# Mutating a minibinder against UPF0235 protein HN682_03130

This site on UPF0235 protein HN682_03130 is made of strands and loops where small hydrophobic patches lie among lysines and glutamates. A binder, here a 92-residue minibinder, has to cover the nonpolar surface while accommodating both signs of charge and exposed backbone. Every structure, gain and loss described here is a computational estimate, with nothing measured.

Target sequence: MDIRSFFVNDCIKIVVKPNAPKTEVVGWDENKKALRVAVNAVPDKDKANNKLVKFISKQIGENVEIISGSKSREKLIKIKE

Starting binder sequence: GEEEEEEIEVELEVDIDKEKKRVVLTLKIPRRNEEGEEFIVEIVLFYDSKGRFTVVIWFKGAGPSPENLKIIARLLIFLEILFELLLALLQQ

Predicted structure:
Amino acid sequence: MDIRSFFVNDCIKIVVKPNAPKTEVVGWDENKKALRVAVNAVPDKDKANNKLVKFISKQIGENVEIISGSKSREKLIKIKE
Amino acid sequence: GEEEEEEIEVELEVDIDKEKKRVVLTLKIPRRNEEGEEFIVEIVLFYDSKGRFTVVIWFKGAGPSPENLKIIARLLIFLEILFELLLALLQQ
């Protein structure tokens, strides 16, 4: 799935599903305008956030950061310049 | 005369990251387009890592009408000032 098209103003909304057997894009939620991403990590840990950031960065070839929702399953992620 | 009352319920969320010294304001505004279809305008405000004021807008549900867009555009003119006032209040 090409997720770059879901970015708006270099930002993307992501709904995280933690405790997954592998880290992967699950799909697009049209009603929430959010990308659902499964993450192989426990919730509420910096490690889960770091895995997500590295995963998304690899998917689009650019560095990203979490702008909002560090302790939430719903996160706003922005491309770093 | 009697004016038609329009109740607009606005959700306000504030996300504070003390380690990065970042405040993110999210406004969620339920609206209807000219066809009567419901949608939510989600407006997110923050200063990015380079200090630039950033506004991101999503339309969740149906799409906005041209009239909806005109109202939103006028609101955007004042959003940075409103955000700065919020930041000042939150620091005190």

Each round mutates the working design, the best binder so far, and is compared with it.

## Round 1: Asp48→Thr

The modeled change is Asp48→Thr, and it appears to impair binding severely. Asp48, on the binder's third strand, rests against target Lys78. Threonine gives up a negative charge beside that lysine, a possible reason why no reliable pose emerges.

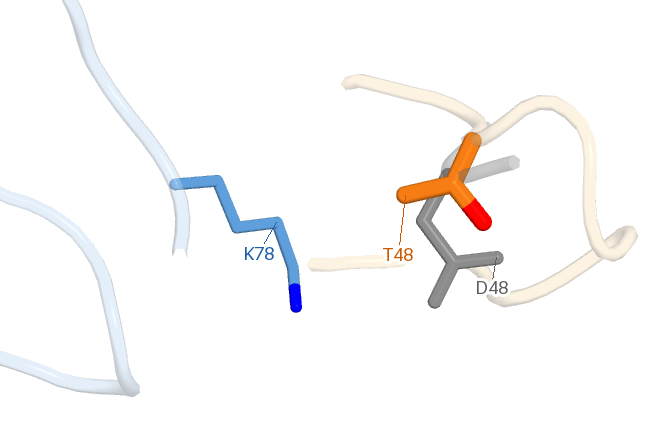
Asp48→Thr overlaid on the earlier pose near Lys78, with the old side chain gray, the new one orange and target residues blue. Only one of the repeated predictions is pictured each time, with dashes for its possible hydrogen bonds; some don't hold up in repeat predictions, and the text doesn't count them.

## Round 2: Val55→Ile

Flagging Val55→Ile: probably much looser than the working design. Val55, on the fourth strand, hydrogen-bonds through its backbone to target Asn9. Isoleucine has the same backbone, so this contact does not explain why the docking becomes uncertain.

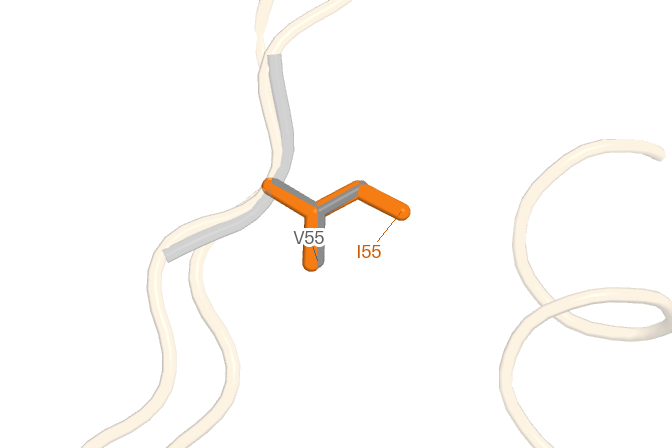
Val55→Ile, with no target residue close enough to draw.

## Round 3: Asp15→Gln + Val24→Gln + Gly61→His

My guess is that Asp15→Gln + Val24→Gln + Gly61→His weakens binding. On the first strand, Asp15 hydrogen-bonds to target Ser68 and the Gly69 backbone. Second-strand Val24 lies against target Ile67 and Ser68, while loop residue Gly61 grazes target Asn31. The variant has no dependable pose, and the mutations' effects cannot be separated.

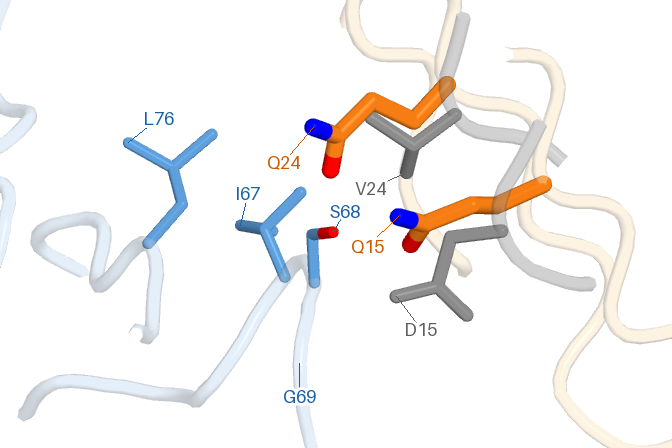
Val24→Gln and Asp15→Gln overlaid on the earlier pose near target Ile67, Ser68, Gly69 and Leu76.

## Round 4: Asp15→Leu + Phe46→Met + Arg52→Tyr

In the Asp15→Leu + Phe46→Met + Arg52→Tyr variant, the predicted interaction is greatly weakened. Leucine cannot make Asp15's side-chain hydrogen bonds, and methionine replaces a third-strand ring that covers target Cys11, Ile67 and Lys78. Fourth-strand Arg52 sits near that same lysine. Any of these changes could leave the placement unresolved, as it is here.

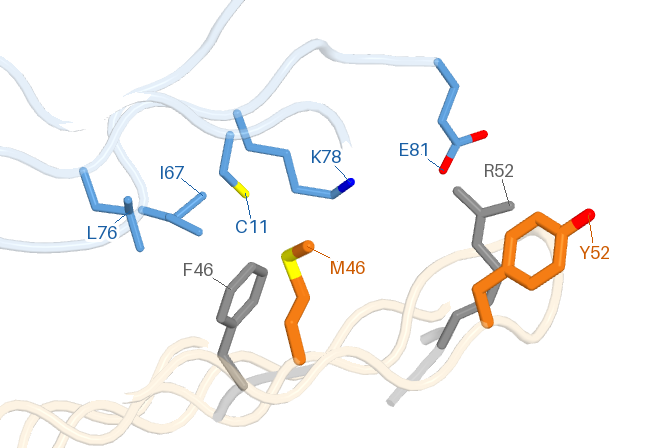
Phe46→Met and Arg52→Tyr with target Cys11, Ile67, Leu76, Lys78 and Glu81.

## Round 5: Arg52→Tyr

With Arg52→Tyr alone, predicted affinity falls sharply, and no credible pose is found. Removing a positive charge near target Lys78 might seem helpful, but arginine's length or charge may matter more than the repulsion. This mutation could by itself account for the previous round.

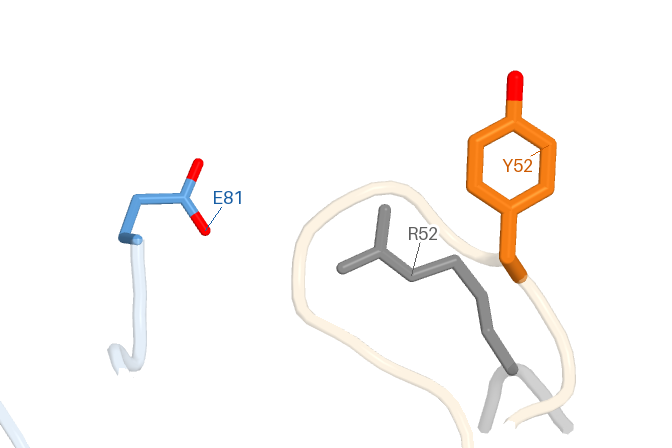
Arg52→Tyr beside target Glu81.

## Round 6: Leu45→Met

Leu45→Met likely favors complex formation. Neither side chain at this third-strand position touches the target steadily, so the effect is presumably indirect. Binder Phe46 now reaches target Leu76, the binder's Ser49 backbone hydrogen-bonds to target Glu65, and binder Arg52 bonds to the target's Lys80 backbone. Asp15 loses its hydrogen bond to target Ser68. Met45 joins the working design.

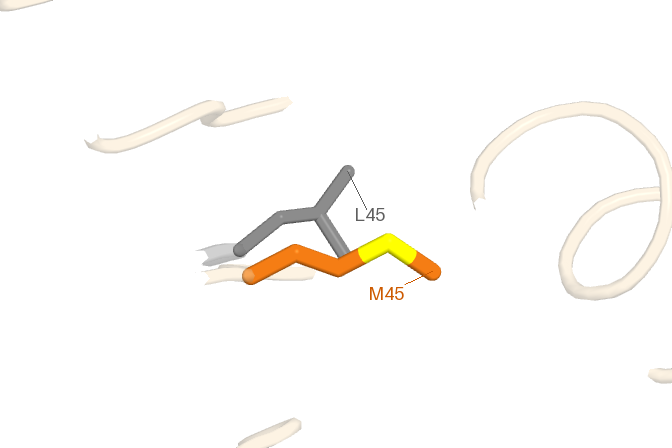
Leu45→Met, with no target residue within drawing range.

## Round 7: Asp15→Glu

Here the model tests Asp15→Glu, which appears to enhance binding. In the working design, Asp15 merely leans on target Ser68. Glutamate keeps that contact and hydrogen-bonds to the target's Gly69 backbone, plausibly because an extra methylene brings the carboxylate within reach. Glu15 is carried forward.

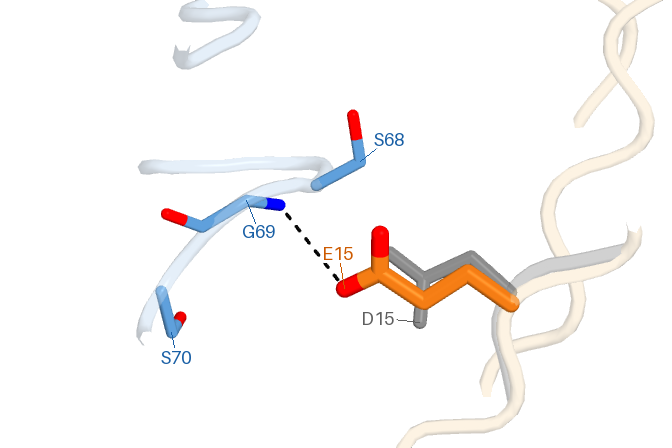
Asp15→Glu beside target Ser68, Gly69 and Ser70.

## Round 8: Glu15→Val

Glu15→Val is flagged as probably far looser than the working design. Short, nonpolar valine cannot replace glutamate's hydrogen bond to the target's Gly69 backbone, and no convincing pose remains. This loop seems to need a polar partner.

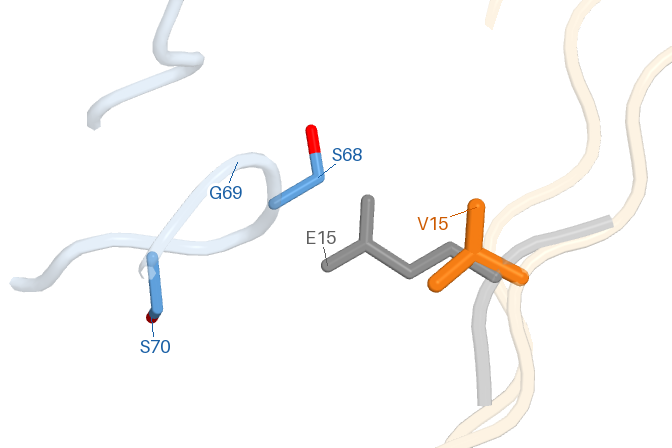
Glu15→Val overlaid on the earlier pose near target Ser68, Gly69 and Ser70.

## Round 9: Val44→Ile

I expect Val44→Ile to weaken binding. Third-strand Val44 only brushes target Leu76, whereas isoleucine packs against it. However, binder Arg52 loses its bond to the target's Lys80 backbone, so the added bulk may shift the interface at a net cost.

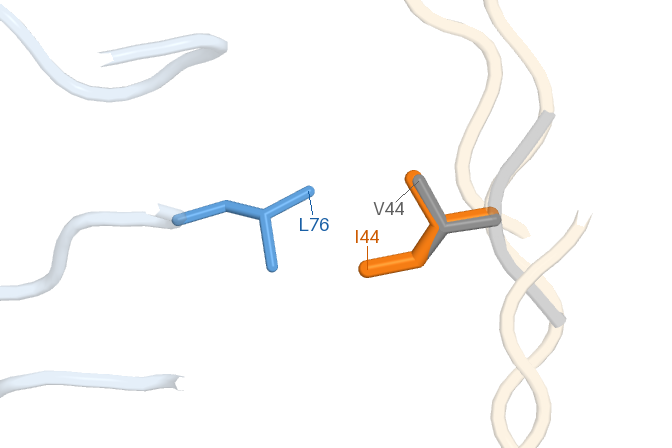
Val44→Ile beside target Leu76.

## Round 10: Thr54→Ile

In the Thr54→Ile variant, the modeled interaction is weakened. Both side chains at this fourth-strand position lie against target Lys78. Binder Lys20 trades its hydrogen bond to the target's Ile66 backbone for a salt bridge with target Glu65. Phe46 leaves target Leu76, and Ser49 loses its backbone bond to target Glu65. These losses may outweigh the new ion pair.

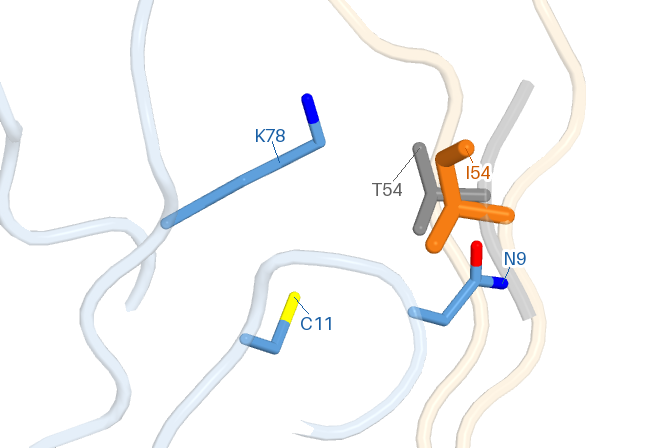
Thr54→Ile with target Asn9, Cys11 and Lys78.

## Round 11: Trp58→Ser

With Trp58→Ser, computed affinity drops steeply. This fourth-strand tryptophan spans target Lys13, Lys33 and Leu76, and its broad ring suits both leucine and the hydrocarbon stems of lysines. Serine offers little of that surface, which may be why the binder finds no settled position.

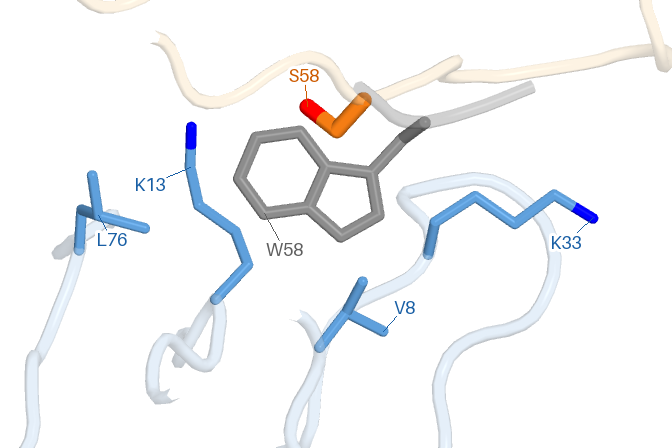
Trp58→Ser with target Val8, Lys13, Lys33 and Leu76.

## Round 12: Phe46→Ala + Val55→Ile + Phe59→His

Phe46→Ala + Val55→Ile + Phe59→His likely disfavors complex formation strongly. Alanine removes the ring covering target Cys11, Ile67, Leu76 and Lys78, while fourth-strand Phe59 only skims target Lys33. No reliable pose results, but Val55→Ile was already damaging alone, so the loss cannot be pinned on Phe46.

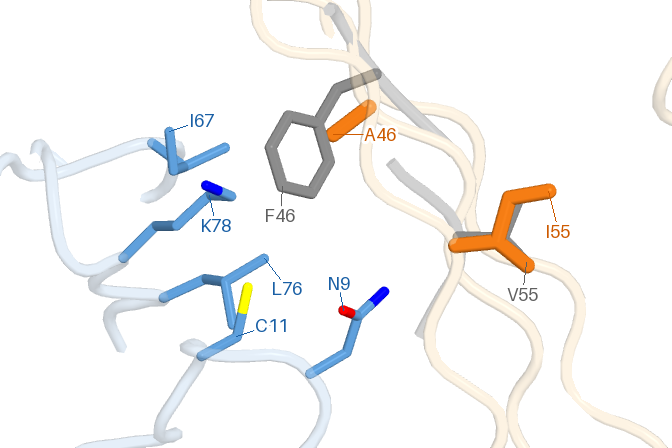
Phe46→Ala and Val55→Ile overlaid on the earlier pose near target Asn9, Cys11, Ile67, Leu76 and Lys78.

## Round 13: Asp48→Leu

As modeled, Asp48→Leu appears to impair binding heavily, leaving the pose undetermined. Asp48 by now forms a salt bridge with target Lys78, despite lying near target Glu65. Leucine and threonine both remove the carboxylate, suggesting that the attraction matters more than the repulsion.

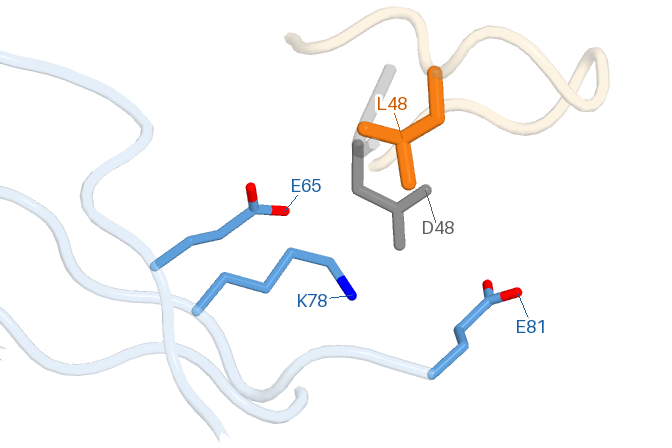
Asp48→Leu among target Glu65, Lys78 and Glu81.

## Round 14: Lys20→Glu + Val24→Tyr + Val55→Thr

Flagging Lys20→Glu + Val24→Tyr + Val55→Thr: probably much looser than the working design. Glutamate cannot donate loop residue Lys20's hydrogen bond to the target's Ile66 backbone. Tyrosine may crowd target Ile67 and Ser68, and threonine adds polarity at the position bonded to target Asn9. With no trustworthy pose, the cause stays open.

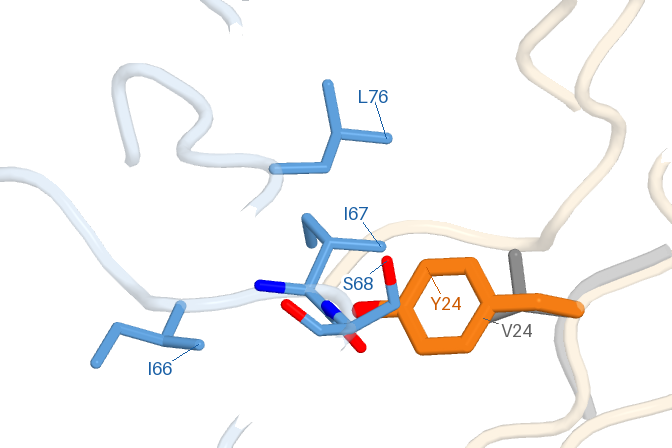
Val24→Tyr overlaid on the earlier pose near target Ile66, Ile67, Ser68 and Leu76.

## Round 15: Arg52→Ser

My estimate is that Arg52→Ser weakens binding. In the working design, arginine bonds to the target's Lys80 backbone and forms a salt bridge with target Glu81. Serine, presumably too short, makes no lasting contact.

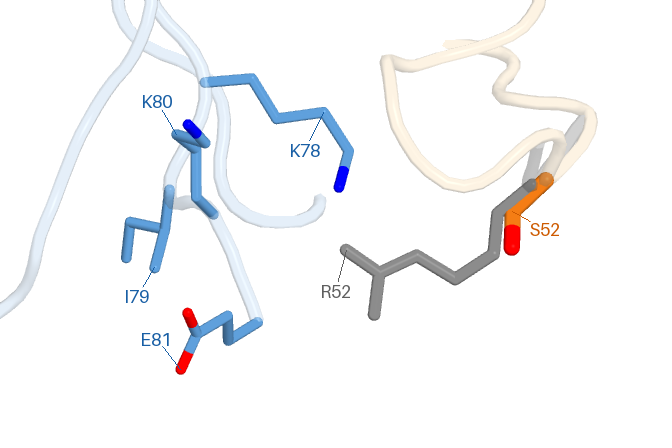
Arg52→Ser with target Lys78, Ile79, Lys80 and Glu81.

## Round 16: Trp58→Phe

In the Trp58→Phe variant, the computed interaction is weakened. The smaller ring keeps target Lys13 and Leu76 but misses Lys33. Binder Phe46 slips off target Cys11 and Leu76, and Lys20 loses its bond to target Ile66, although binder Lys50 gains contact with target Glu81. The loss is milder than with serine, consistent with a need for ring area.

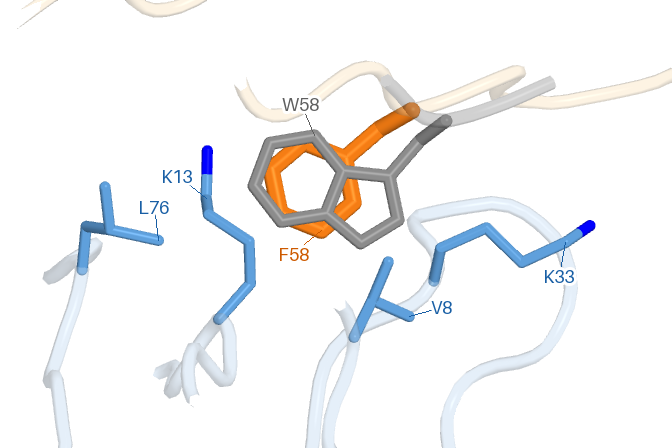
Trp58→Phe with target Val8, Lys13, Lys33 and Leu76.

## Round 17: Glu13→Lys

With Glu13→Lys, predicted affinity falls a long way. First-strand Glu13 has no persistent target contact, and lysine just grazes target Ser68. Binder Glu15, Lys60 and Gly61 gain polar contacts with target Ser68, Glu74 and Asn31, respectively. Binder Lys20, Val24 and Phe46 lose contacts with target Ile66, Ser68 and Leu76, respectively. The charge reversal may displace the binder, though these exchanges do not clearly explain so large a loss.

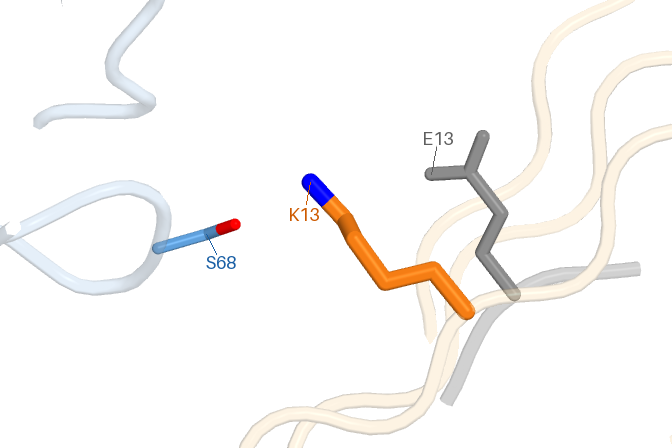
Glu13→Lys near target Ser68.

## Round 18: Arg52→Glu

Arg52→Glu likely disfavors complex formation. Glutamate could in principle pair with target Lys78, but it holds no steady contact and forfeits arginine's links to target Lys80 and Glu81. Together with tyrosine and serine, it points to a preference for a long, positive side chain.

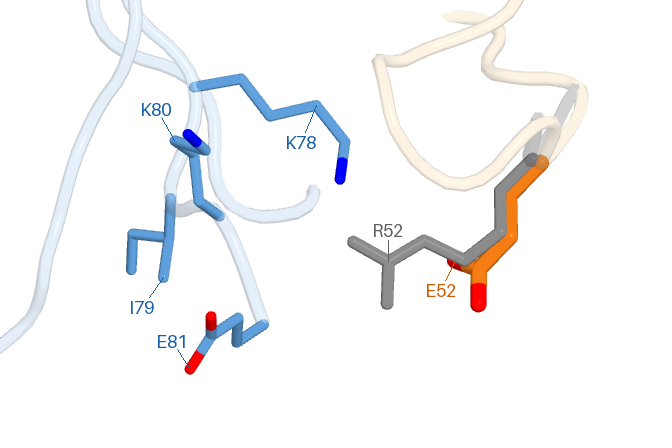
Arg52→Glu with target Lys78, Ile79, Lys80 and Glu81.

## Round 19: Phe59→Tyr + Lys60→Leu + Ile77→Glu

The modeled combination is Phe59→Tyr + Lys60→Leu + Ile77→Glu, and it appears to enhance binding. Fourth-strand Lys60 lies against target Lys32 and near the like charge of target Lys13. Leucine removes that charge and settles against target Lys33. Tyr59 skims that lysine as phenylalanine did, and helix position 77 makes no steady contact either way. Charge relief is a plausible explanation, but no mutation is isolated. All three are kept.

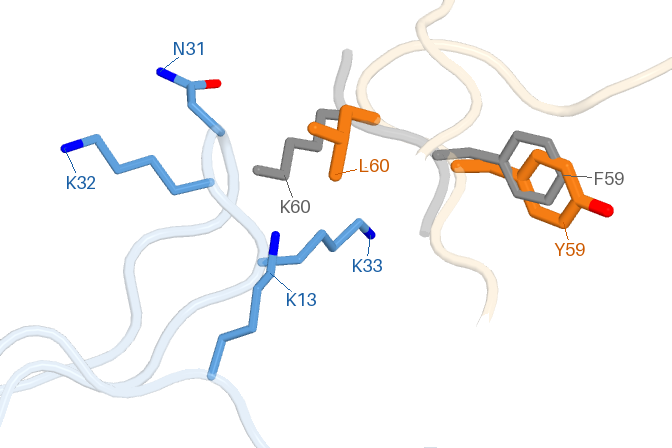
Lys60→Leu and Phe59→Tyr with target Lys13, Asn31, Lys32 and Lys33.

## What the predictions favor

The best design carries Asp15→Glu + Leu45→Met + Phe59→Tyr + Lys60→Leu + Ile77→Glu. It is predicted to bind far better than the starting design, with a confidently modeled interface.

Final binder sequence: GEEEEEEIEVELEVEIDKEKKRVVLTLKIPRRNEEGEEFIVEIVMFYDSKGRFTVVIWYLGAGPSPENLKIIARLLEFLEILFELLLALLQQ

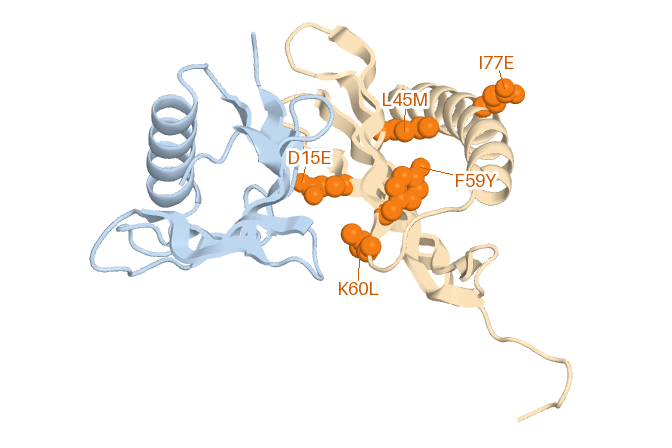
The final complex, with the target pale blue, the binder pale orange and side chains that differ from the start shown as orange spheres.

The predictions favor a nonpolar center. Binder Trp58 spans target Lys13, Lys33 and Leu76, and smaller replacements do worse. Phe46 covers target Cys11, Ile67, Leu76 and Lys78, Val24 meets target Ile67, and Val56 meets target Val8 and Cys11, though none of these binder positions is tested alone.

Around that center, the models prefer well-matched polar groups: Glu15 for the target's Gly69 backbone, Asp48 for target Lys78, and Arg52 for target Lys80 and Glu81. Untested salt bridges join binder Arg22 to target Glu65 and binder Glu42 to target Lys13. Met45 appears to help indirectly, and Leu60 suits the lysine-rich edge, at least alongside Tyr59 and Glu77.

The predictions argue against removing the charges at binder positions 15, 48 and 52, reversing the charge at 13 or 52, shrinking Trp58, or enlarging Val44, Thr54 or Val55 to isoleucine. A new local contact can cost others across the sheet, so each mutation needs judging against the whole interface.